The target, an acyl-CoA thioester hydrolase from Nannocystis, has this sequence: MARTPRLTRSPARELRLGVKLRVIYADTDQMGVVYHGTYARYLEAARVEFMRDAGQTYADVEAAGYALPLTDLQISYLSPARYDDILSVMVGVVEIGYARLILGYHVLVAPGDRKGLGQPLTIAFAETCHCCIARADGRPARFPGPLRAALANLAPEGDD

Our starting design is a 63-residue minibinder: DEDDEVELKASPEDAERIANKAQILLARGKPYRQKITNLPDGTQRVTLYDVTKEDLEAVLAKN

Here is the predicted structure of the unmutated complex.
């Protein structure tokens, strides 16, 4: 049983851009560094767009009688993001189970998205774990067919 | 090979305080990892990795 995976590299084999966003002062602490709690919102913004691009918004899932609450969040903070950086939040599927979804994230600053940055800078790697539940009783439920199909189309081809 | 690990089942305020200290270490060039599990009773389990207890105690004592 893996207890503590190290996220020192991309958590998914194929990542897509979920969102680009500029760090504003509201995101930062007194040291001008993005506050650790802010990353959860960045990850959410990215996965919302990731799901939308797959054709299944969170609103669609809820209208079908289900929800995908977050059960776990893991973040490896490698370098601080700073005010005025432009962050690229990349998202990919790590695992699709019966009722469990694991998404992986790579948060980075591309060259030109921070003044003086000549090479990409990894800010963080992350994973979120979600459990599909039926909204009527809050119990785990199998992904509805349209959602599972959409997620499967986003998963890397050729994974065993 | 053995990670230094701090596991908390704590109020949101206490978990936030610890994470704020770990962020100070990041700003000083020390990467770290954090895992948060949302528990059924509405609390969170927070685990920190790659941060020694000595580092956290030194940061905490300065407050």
């Amino acid at each position: 049983m893996a207890r503590t995976p190290r996220l020192t590299r991309s958590p998914a084999r194929e990542l897509r851009l979920g969102v680009k966003l500029r760090v504003i002062y509201a995101d930062t602490d007194q040291m001008g560094v993005v506050y650790h709690g802010t990353y959860a919102r960045y990850l959410e913004a990215a996965r919302v767009e990731f799901m939308r691009d797959a054709g299944q918004t969170y609103a669609d899932v809820e209208a079908a009688g289900y929800a995908l609450p977050l059960t776990d969040l893991q973040i490896s903070y490698l370098s601080p993001a700073r005010y005025d950086d432009i962050l690229s939040v990349m998202v990919g599927v790590v695992e699709i189970g019966y009722a469990r979804l694991i998404l992986g994230y790579h948060v980075l600053v591309a060259p030109g998205d921070r003044k003086g940055l000549g090479q990409p800078l990894t800010i963080a790697f992350a994973e979120t774990c979600h459990c599909c539940i039926a909204r009527a009783d809050g119990r785990p439920a199998r992904f509805p067919g349209p959602l599972r199909a959409a997620l499967a189309n986003l998963a890397p081809e050729g994974d065993d | 090979d053995e990670d230094d690990e701090v596991e908390l089942k704590a109020s949101p305020e206490d978990a936030e305080r610890i994470a704020n200290k770990a962020q100070i270490l990041l700003a000083r060039g020390k990467p770290y990892r954090q895992k948060i599990t949302n528990l059924p009773d509405g609390t969170q389990r927070v685990t920190l990795y790659d941060v020694t207890k000595e580092d956290l105690e030194a940061v905490l004592a300065k407050n």

Let's look at where they meet. The binder's second strand runs alongside target residues T71 to Y77, joined to them by backbone hydrogen bonds. Next to it, the binder's first helix lies across a patch that includes the target's Y35, H36, Y77 and P80. Each variant we'll see is made from the best design so far. All the structures are computed, as is every verdict on whether an edit helps, harms or maintains binding; nothing here is measured.

## Variant 1: L26S

We begin on the first helix with L26S. The leucine rests against the target's Y77, S79 and P80. The modelled interaction gets weaker, so we keep leucine. Serine loses that patch and only grazes target H36, probably because it is too short and polar to cover those rings.

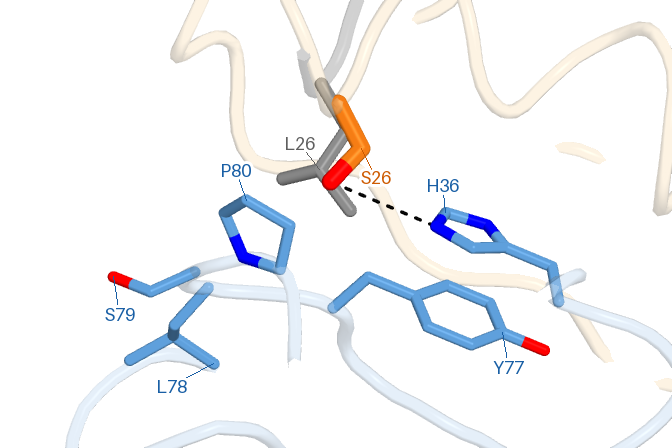
L26S near target H36 and Y77 to P80, with the old side chain gray, the new one orange and target residues blue. The close-ups each come from a single predicted structure, whose polar contacts are dashed; only those that persist from model to model count as bonds in the text.

## Variant 2: I36N+N38T

Now to the pairing strand, with I36N+N38T. The backbone of I36 bonds to target L73, while N38 bonds to the backbone of target L70 and T71. This variant ranks lower and is dropped. It cannot be placed reliably on the target, so we have no new contacts to read. Asparagine suits strands less well than isoleucine does, but either edit could be responsible.

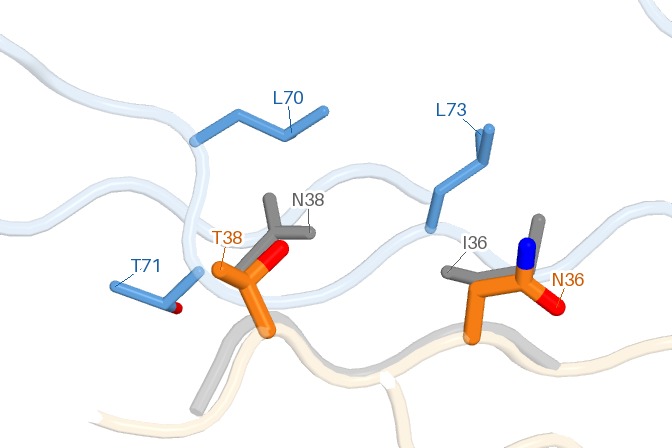
I36N+N38T beside target L70, T71 and L73.

## Variant 3: N20R+L26W

N20R+L26W enlarges two helix residues. N20 only brushes the target's Y35 and H36, and L26 sits on its Y77, S79 and P80. The result is a predicted loss, and neither edit stays. Yet arginine now lies against target Y35 and H36, and tryptophan adds target Y39 to the leucine's patch. The contacts don't explain the loss, but they show that touching more of the target is no guarantee.

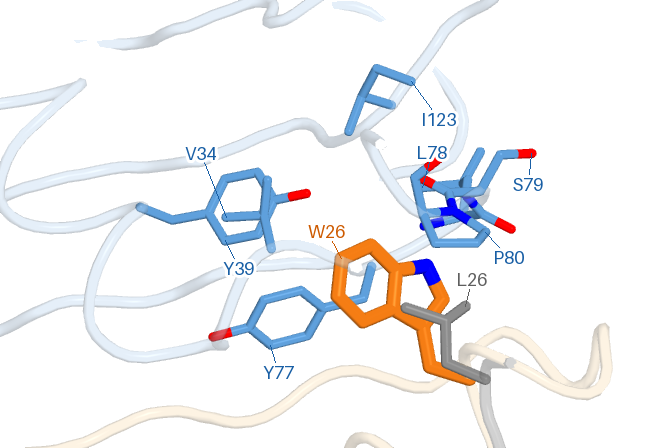
L26W among target residues including Y39, Y77, S79 and P80.

## Variant 4: Q23M

Q23M changes a helix glutamine that leans on target Y35 and H36, with hydrogen bonds to the H36 side chain and the backbone of V34 and H36. The modelled interaction gets stronger, and Q23M is carried forward.

Methionine gives up those bonds and settles among the target's H36, Y39 and Y77. A flexible, nonpolar side chain plausibly suits this aromatic pocket, and it costs less than an amide to take out of water. Nearby, binder E16 and N20 gain bonds to the target backbone at G37 and H36, while binder Q34 loses its bond to target Y77.

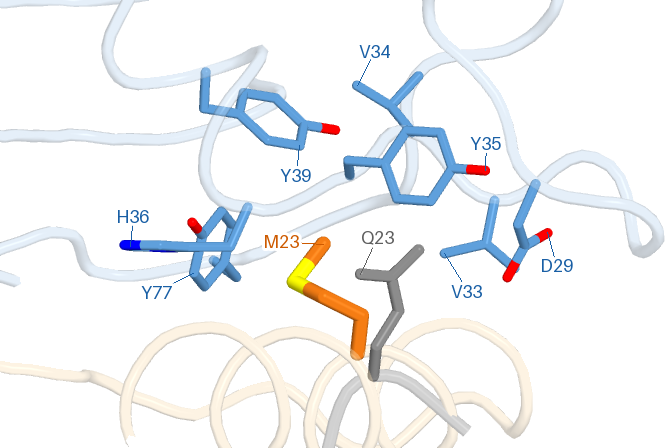
Q23M with target V34, Y35, H36, Y39 and Y77 around it.

## Variant 5: R33Y+T37N

Back on the strand, we have R33Y+T37N. R33 bonds to the backbone of target T4 and P5, contacts R6, L7 and Q74 to S76, and also bonds to Q74. T37 rests on target D72 and bonds to it. We get a large predicted loss and discard both edits. Tyrosine keeps the contacts with the target's strand but lets go of its N-terminal segment, and asparagine keeps the D72 bond without the packing. Either loss might matter.

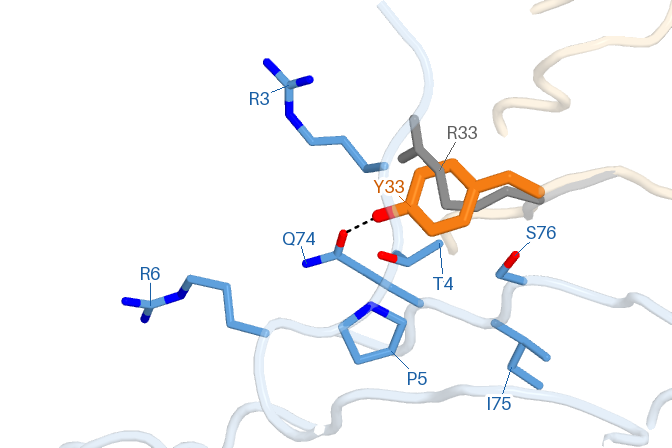
R33Y with target R3 to R6 and Q74 to S76.

## Variant 6: M23S+I36V

M23S+I36V shortens two side chains. M23 occupies the target's aromatic pocket, and I36 touches target H36 while pairing with L73. The variant ranks far lower and is set aside. Serine contacts target Y35 and H36 and bonds to the H36 backbone, but no longer reaches Y39 or Y77. Valine holds the strand pairing and loses H36. Both edits remove nonpolar contact, which is the likely cost.

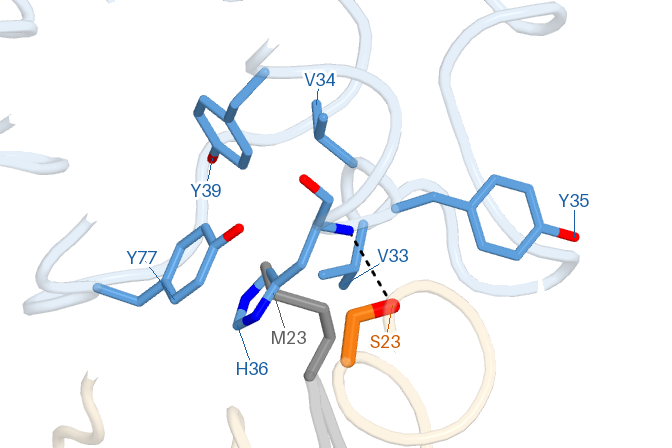
M23S near target Y35, H36, Y39 and Y77.

## Variant 7: M23W+A27K

With M23W+A27K, two helix residues grow: the pocket methionine, and an alanine that just grazes target V33. The modelled interaction becomes much weaker, so neither edit is kept. Tryptophan touches target H36 and Y77 but misses Y39, and lysine finds no lasting partner. The rigid ring may fit the pocket poorly, though we can't separate its effect from the lysine's.

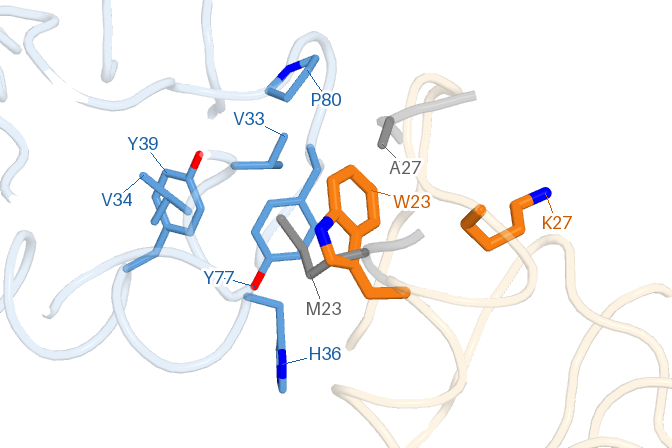
M23W+A27K near target V33, H36, Y39 and Y77.

## Variant 8: M23I+L26A

M23I+L26A keeps both helix positions nonpolar. At this point M23 touches target H36, Y39 and Y77, and L26 covers target Y77 through P80. The predicted loss is large, and we leave the pair behind. No dependable bound arrangement emerges. Perhaps a branched residue at 23 and a tiny one at 26 leave the helix poorly seated, but we have no contacts to check that against.

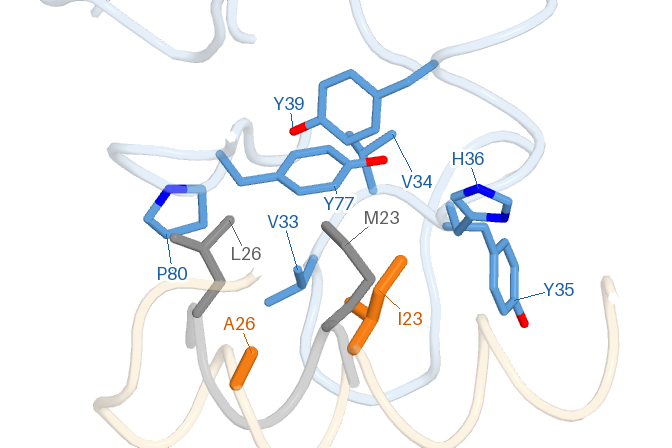
M23I+L26A with target H36, Y39, Y77 and P80.

## Variant 9: M23S

Here is M23S alone, replacing the methionine among target H36, Y39 and Y77. It ranks much lower, and methionine stays. Serine touches target H36 and bonds to its backbone, but both tyrosines are out of reach. So this edit is damaging even without I36V, and a hydrogen bond here seems a poor substitute for filling the pocket.

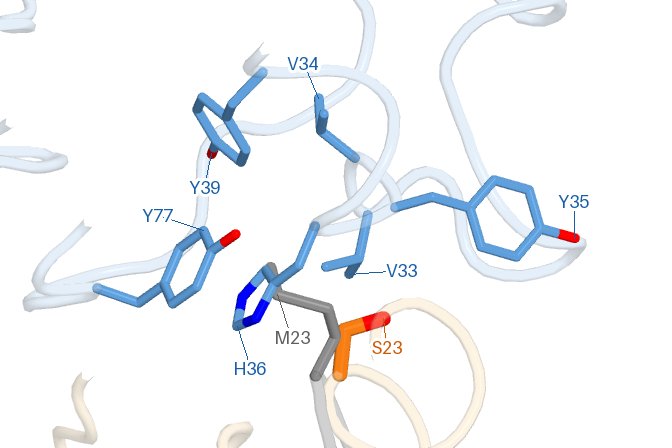
M23S alone, beside target H36, Y39 and Y77.

## Variant 10: M23Q+Y49A

M23Q+Y49A returns the pocket methionine to glutamine and trims a third-strand tyrosine that touches and bonds to target T4. The modelled interaction weakens sharply, and both edits are dropped. Glutamine bonds to target D29, V34 and H36 but leaves Y39 and Y77, while alanine makes no stable contact. This agrees with the earlier preference for methionine over glutamine, although the share due to Y49A is unknown.

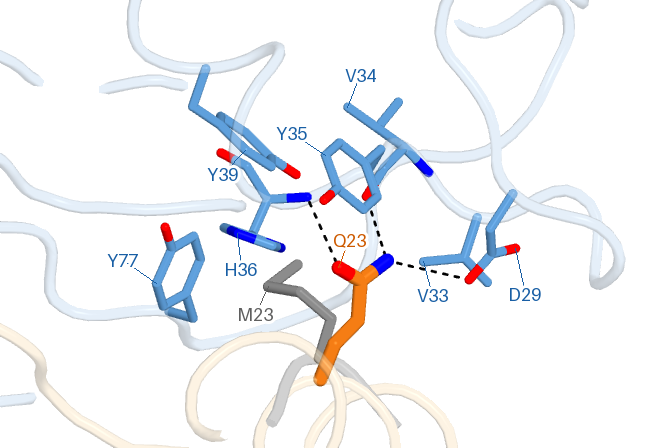
M23Q among target D29, V34, H36, Y39 and Y77.

## Variant 11: A27Y

A27Y puts a large ring on the helix, where alanine makes only glancing contact with target V33. This brings a heavy predicted loss, so alanine remains. The variant has no trustworthy placement on the target. Crowding near target V33 is one possibility, but that is only a guess.

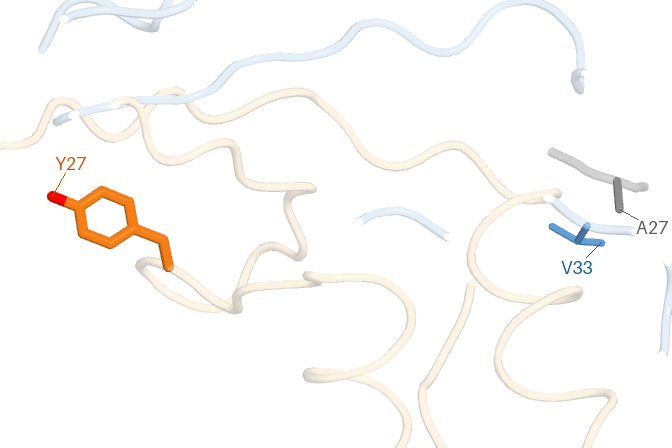
A27Y laid onto the earlier design's pose, beside target V33.

## Variant 12: P31K+Y32F

P31K+Y32F sits where a binder loop enters the pairing strand. P31 touches target L78, and Y32 lies against target Y77 and pairs with its backbone. The variant ranks higher and becomes the best design so far.

Lysine and phenylalanine make those same contacts. Elsewhere, binder N20 takes over from E16 in bonding to the backbone of target G37, and binder L26 slips off target L78. None of this clearly explains the gain or tells us which edit earns it. The tyrosine's hydroxyl does appear dispensable.

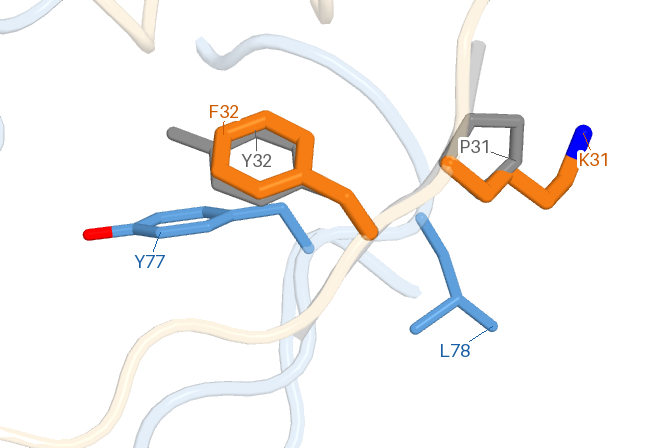
P31K+Y32F next to target Y77 and L78.

## Variant 13: A27Y+F32S

In A27Y+F32S, we replace the alanine near target V33 and the phenylalanine lying on target Y77. The modelled interaction is far weaker, and we keep neither edit. Tyrosine does fit against target V33 this time. Serine preserves the backbone bond to target Y77 but loses the side-chain packing, and binder M23 loses target Y39. Removing the ring at 32 may well hurt, but A27Y was already costly alone, so we can't pin this on serine.

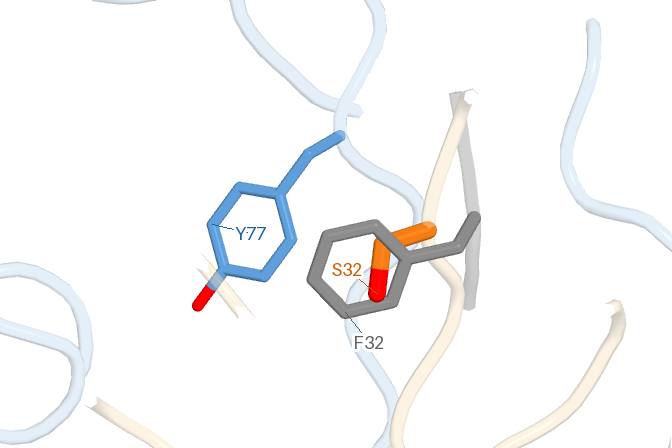
F32S beside target Y77.

## Variant 14: D50N

D50N neutralizes a binder loop aspartate that has no persistent contact with the target. We see a predicted gain, and the edit is carried forward. Asparagine only skims target L7, while binder L26 regains target L78. These small changes offer little explanation, but they remind us that an edit at the rim of an interface can shift the ranking.

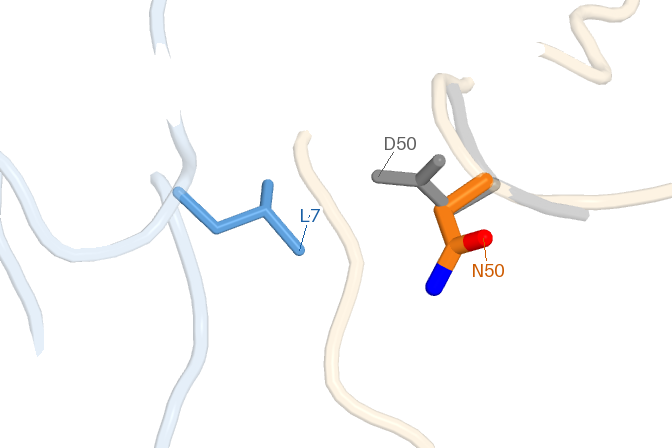
D50N near target L7.

## Variant 15: L26D

L26D places a negative charge where the helix leucine covers target Y77 through P80. It ranks far below the best design so far and is discarded. The bound position is too uncertain to give us contacts. A likely reason is the cost of burying a carboxylate against a largely nonpolar patch that offers no countercharge.

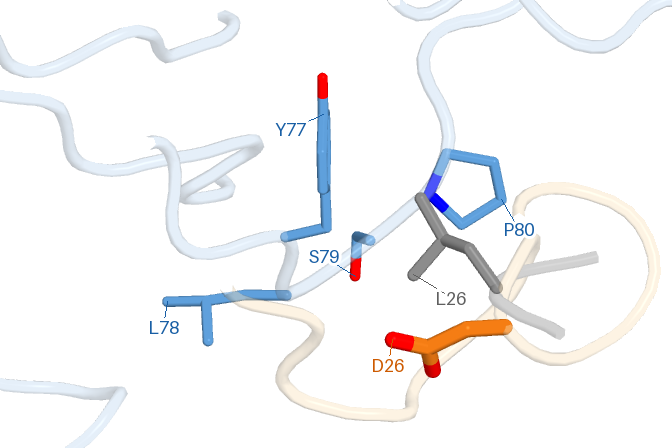
L26D laid onto the earlier design's pose, with target Y77, L78, S79 and P80.

## Variant 16: L26W

Now L26W comes alone, replacing that same leucine on target Y77 through P80. The predicted loss is large, so leucine stays again. Tryptophan keeps the whole patch and adds target Y39, while the bond to the backbone of target G37 passes from binder N20 back to E16. The contacts give no clear cause, though the extra bulk may nudge the helix out of its preferred seat. Taken with serine and aspartate, this suggests that position 26 needs both nonpolar character and moderate size.

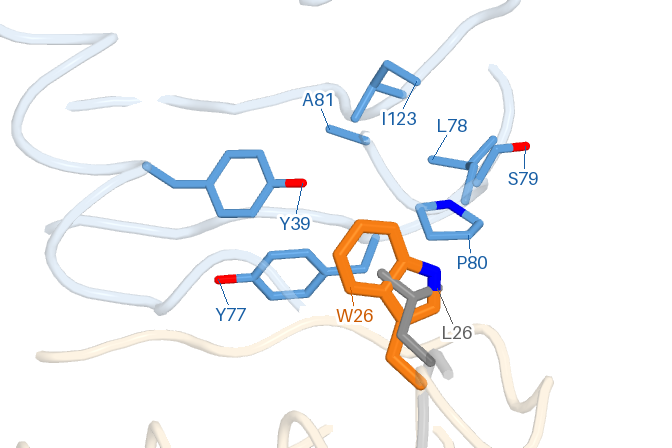
L26W with target Y39, Y77 to A81 and I123.

## Variant 17: N20D

N20D changes a helix asparagine that rests on target Y35 and bonds to the backbone of H36 and G37. The ranking is essentially unchanged, and we stay with asparagine. Aspartate makes the same contacts. Both side chains can accept hydrogen bonds from backbone amides, so shape and a well-placed oxygen probably count for more than charge here.

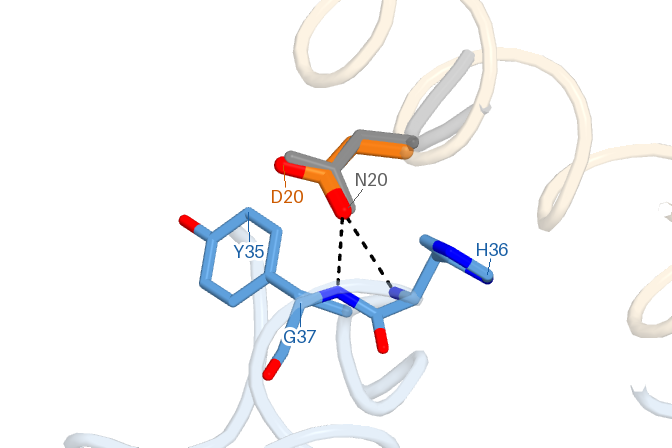
N20D beside target Y35, H36 and G37.

## Variant 18: R33T+Q34I

R33T+Q34I alters the middle of the pairing strand. R33 now bonds to the backbone of target R6 and lies along Q74 to S76. Binder Q34 pairs with target I75 and touches Y77. The modelled interaction strengthens, and we adopt both edits.

Threonine keeps the bond to target R6 and the contacts with Q74 and S76, loses I75, and adds a hydrogen bond to S76. Isoleucine retains the backbone pairing but not the contact with target Y77. Both new residues branch at the beta carbon, a shape that favors strands, so they may steady this one. The new bond may also help, but neither edit is tested alone.

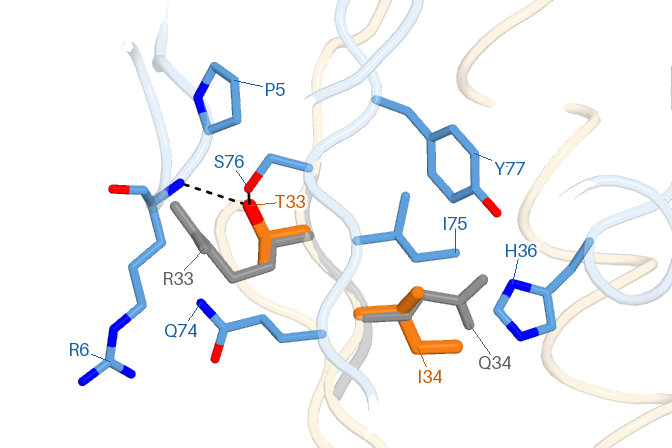
R33T+Q34I with target residues including R6 and Q74 to Y77.

## Variant 19: D1G+E5V

D1G+E5V removes negative charges from the binder's N-terminus and first strand, where neither residue has a lasting target contact. The prediction comes out about level, and the edits are not kept. Glycine and valine also stay clear of the target, while binder Y49 shifts from target R6 to P5. These positions presumably lie too far from the interface to matter much.

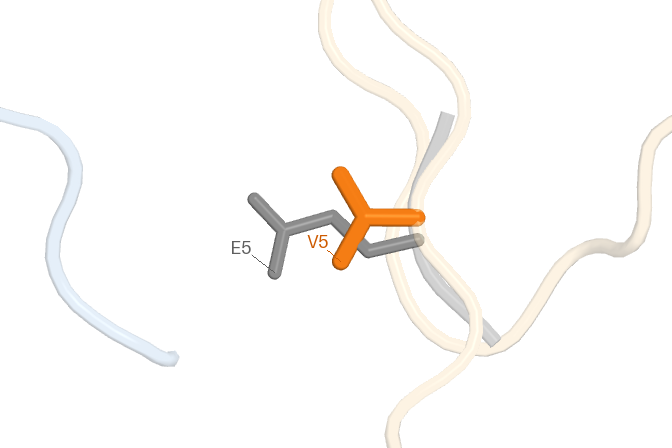
E5V, with no target residue close enough to be drawn.

## What this target wants

The best design overall is variant 18, which carries Q23M+P31K+Y32F+R33T+Q34I+D50N. It ranks far higher than the start, and its interface is predicted with confidence.

Here is its sequence: DEDDEVELKASPEDAERIANKAMILLARGKKFTIKITNLPDGTQRVTLYNVTKEDLEAVLAKN

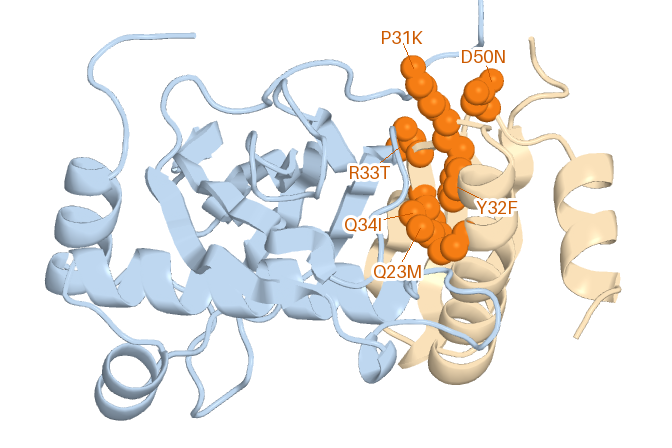
The whole final complex, with the target pale blue, the binder pale orange and the side chains that differ from the start as orange spheres.

So what do the predictions favor? First, they favor a binder strand, residues 32 to 38, paired with the target's backbone from T71 to Y77. The preferred version has phenylalanine at 32 against target Y77, and threonine and isoleucine together at 33 and 34. It keeps I36 against target H36, T37 bonded to target D72, and N38 bonded to the backbone of target L70. These strand positions were only edited in pairs, so their individual needs are less certain.

Second, they favor a helix anchored by medium-sized nonpolar side chains: methionine at 23 among target H36, Y39 and Y77, and leucine at 26 over target Y77 to P80. Binder position 20 takes either asparagine or aspartate to bond with the target's backbone, and position 27 fares best as alanine. At the rim, near the target's N-terminal segment, asparagine is preferred to aspartate at binder position 50.

Finally, the predictions argue against polar side chains at binder position 23, against serine, aspartate or tryptophan at 26, and against a bulky ring at 27. On this helix face, they favor a close nonpolar fit over extra bulk or extra hydrogen bonds in the pocket.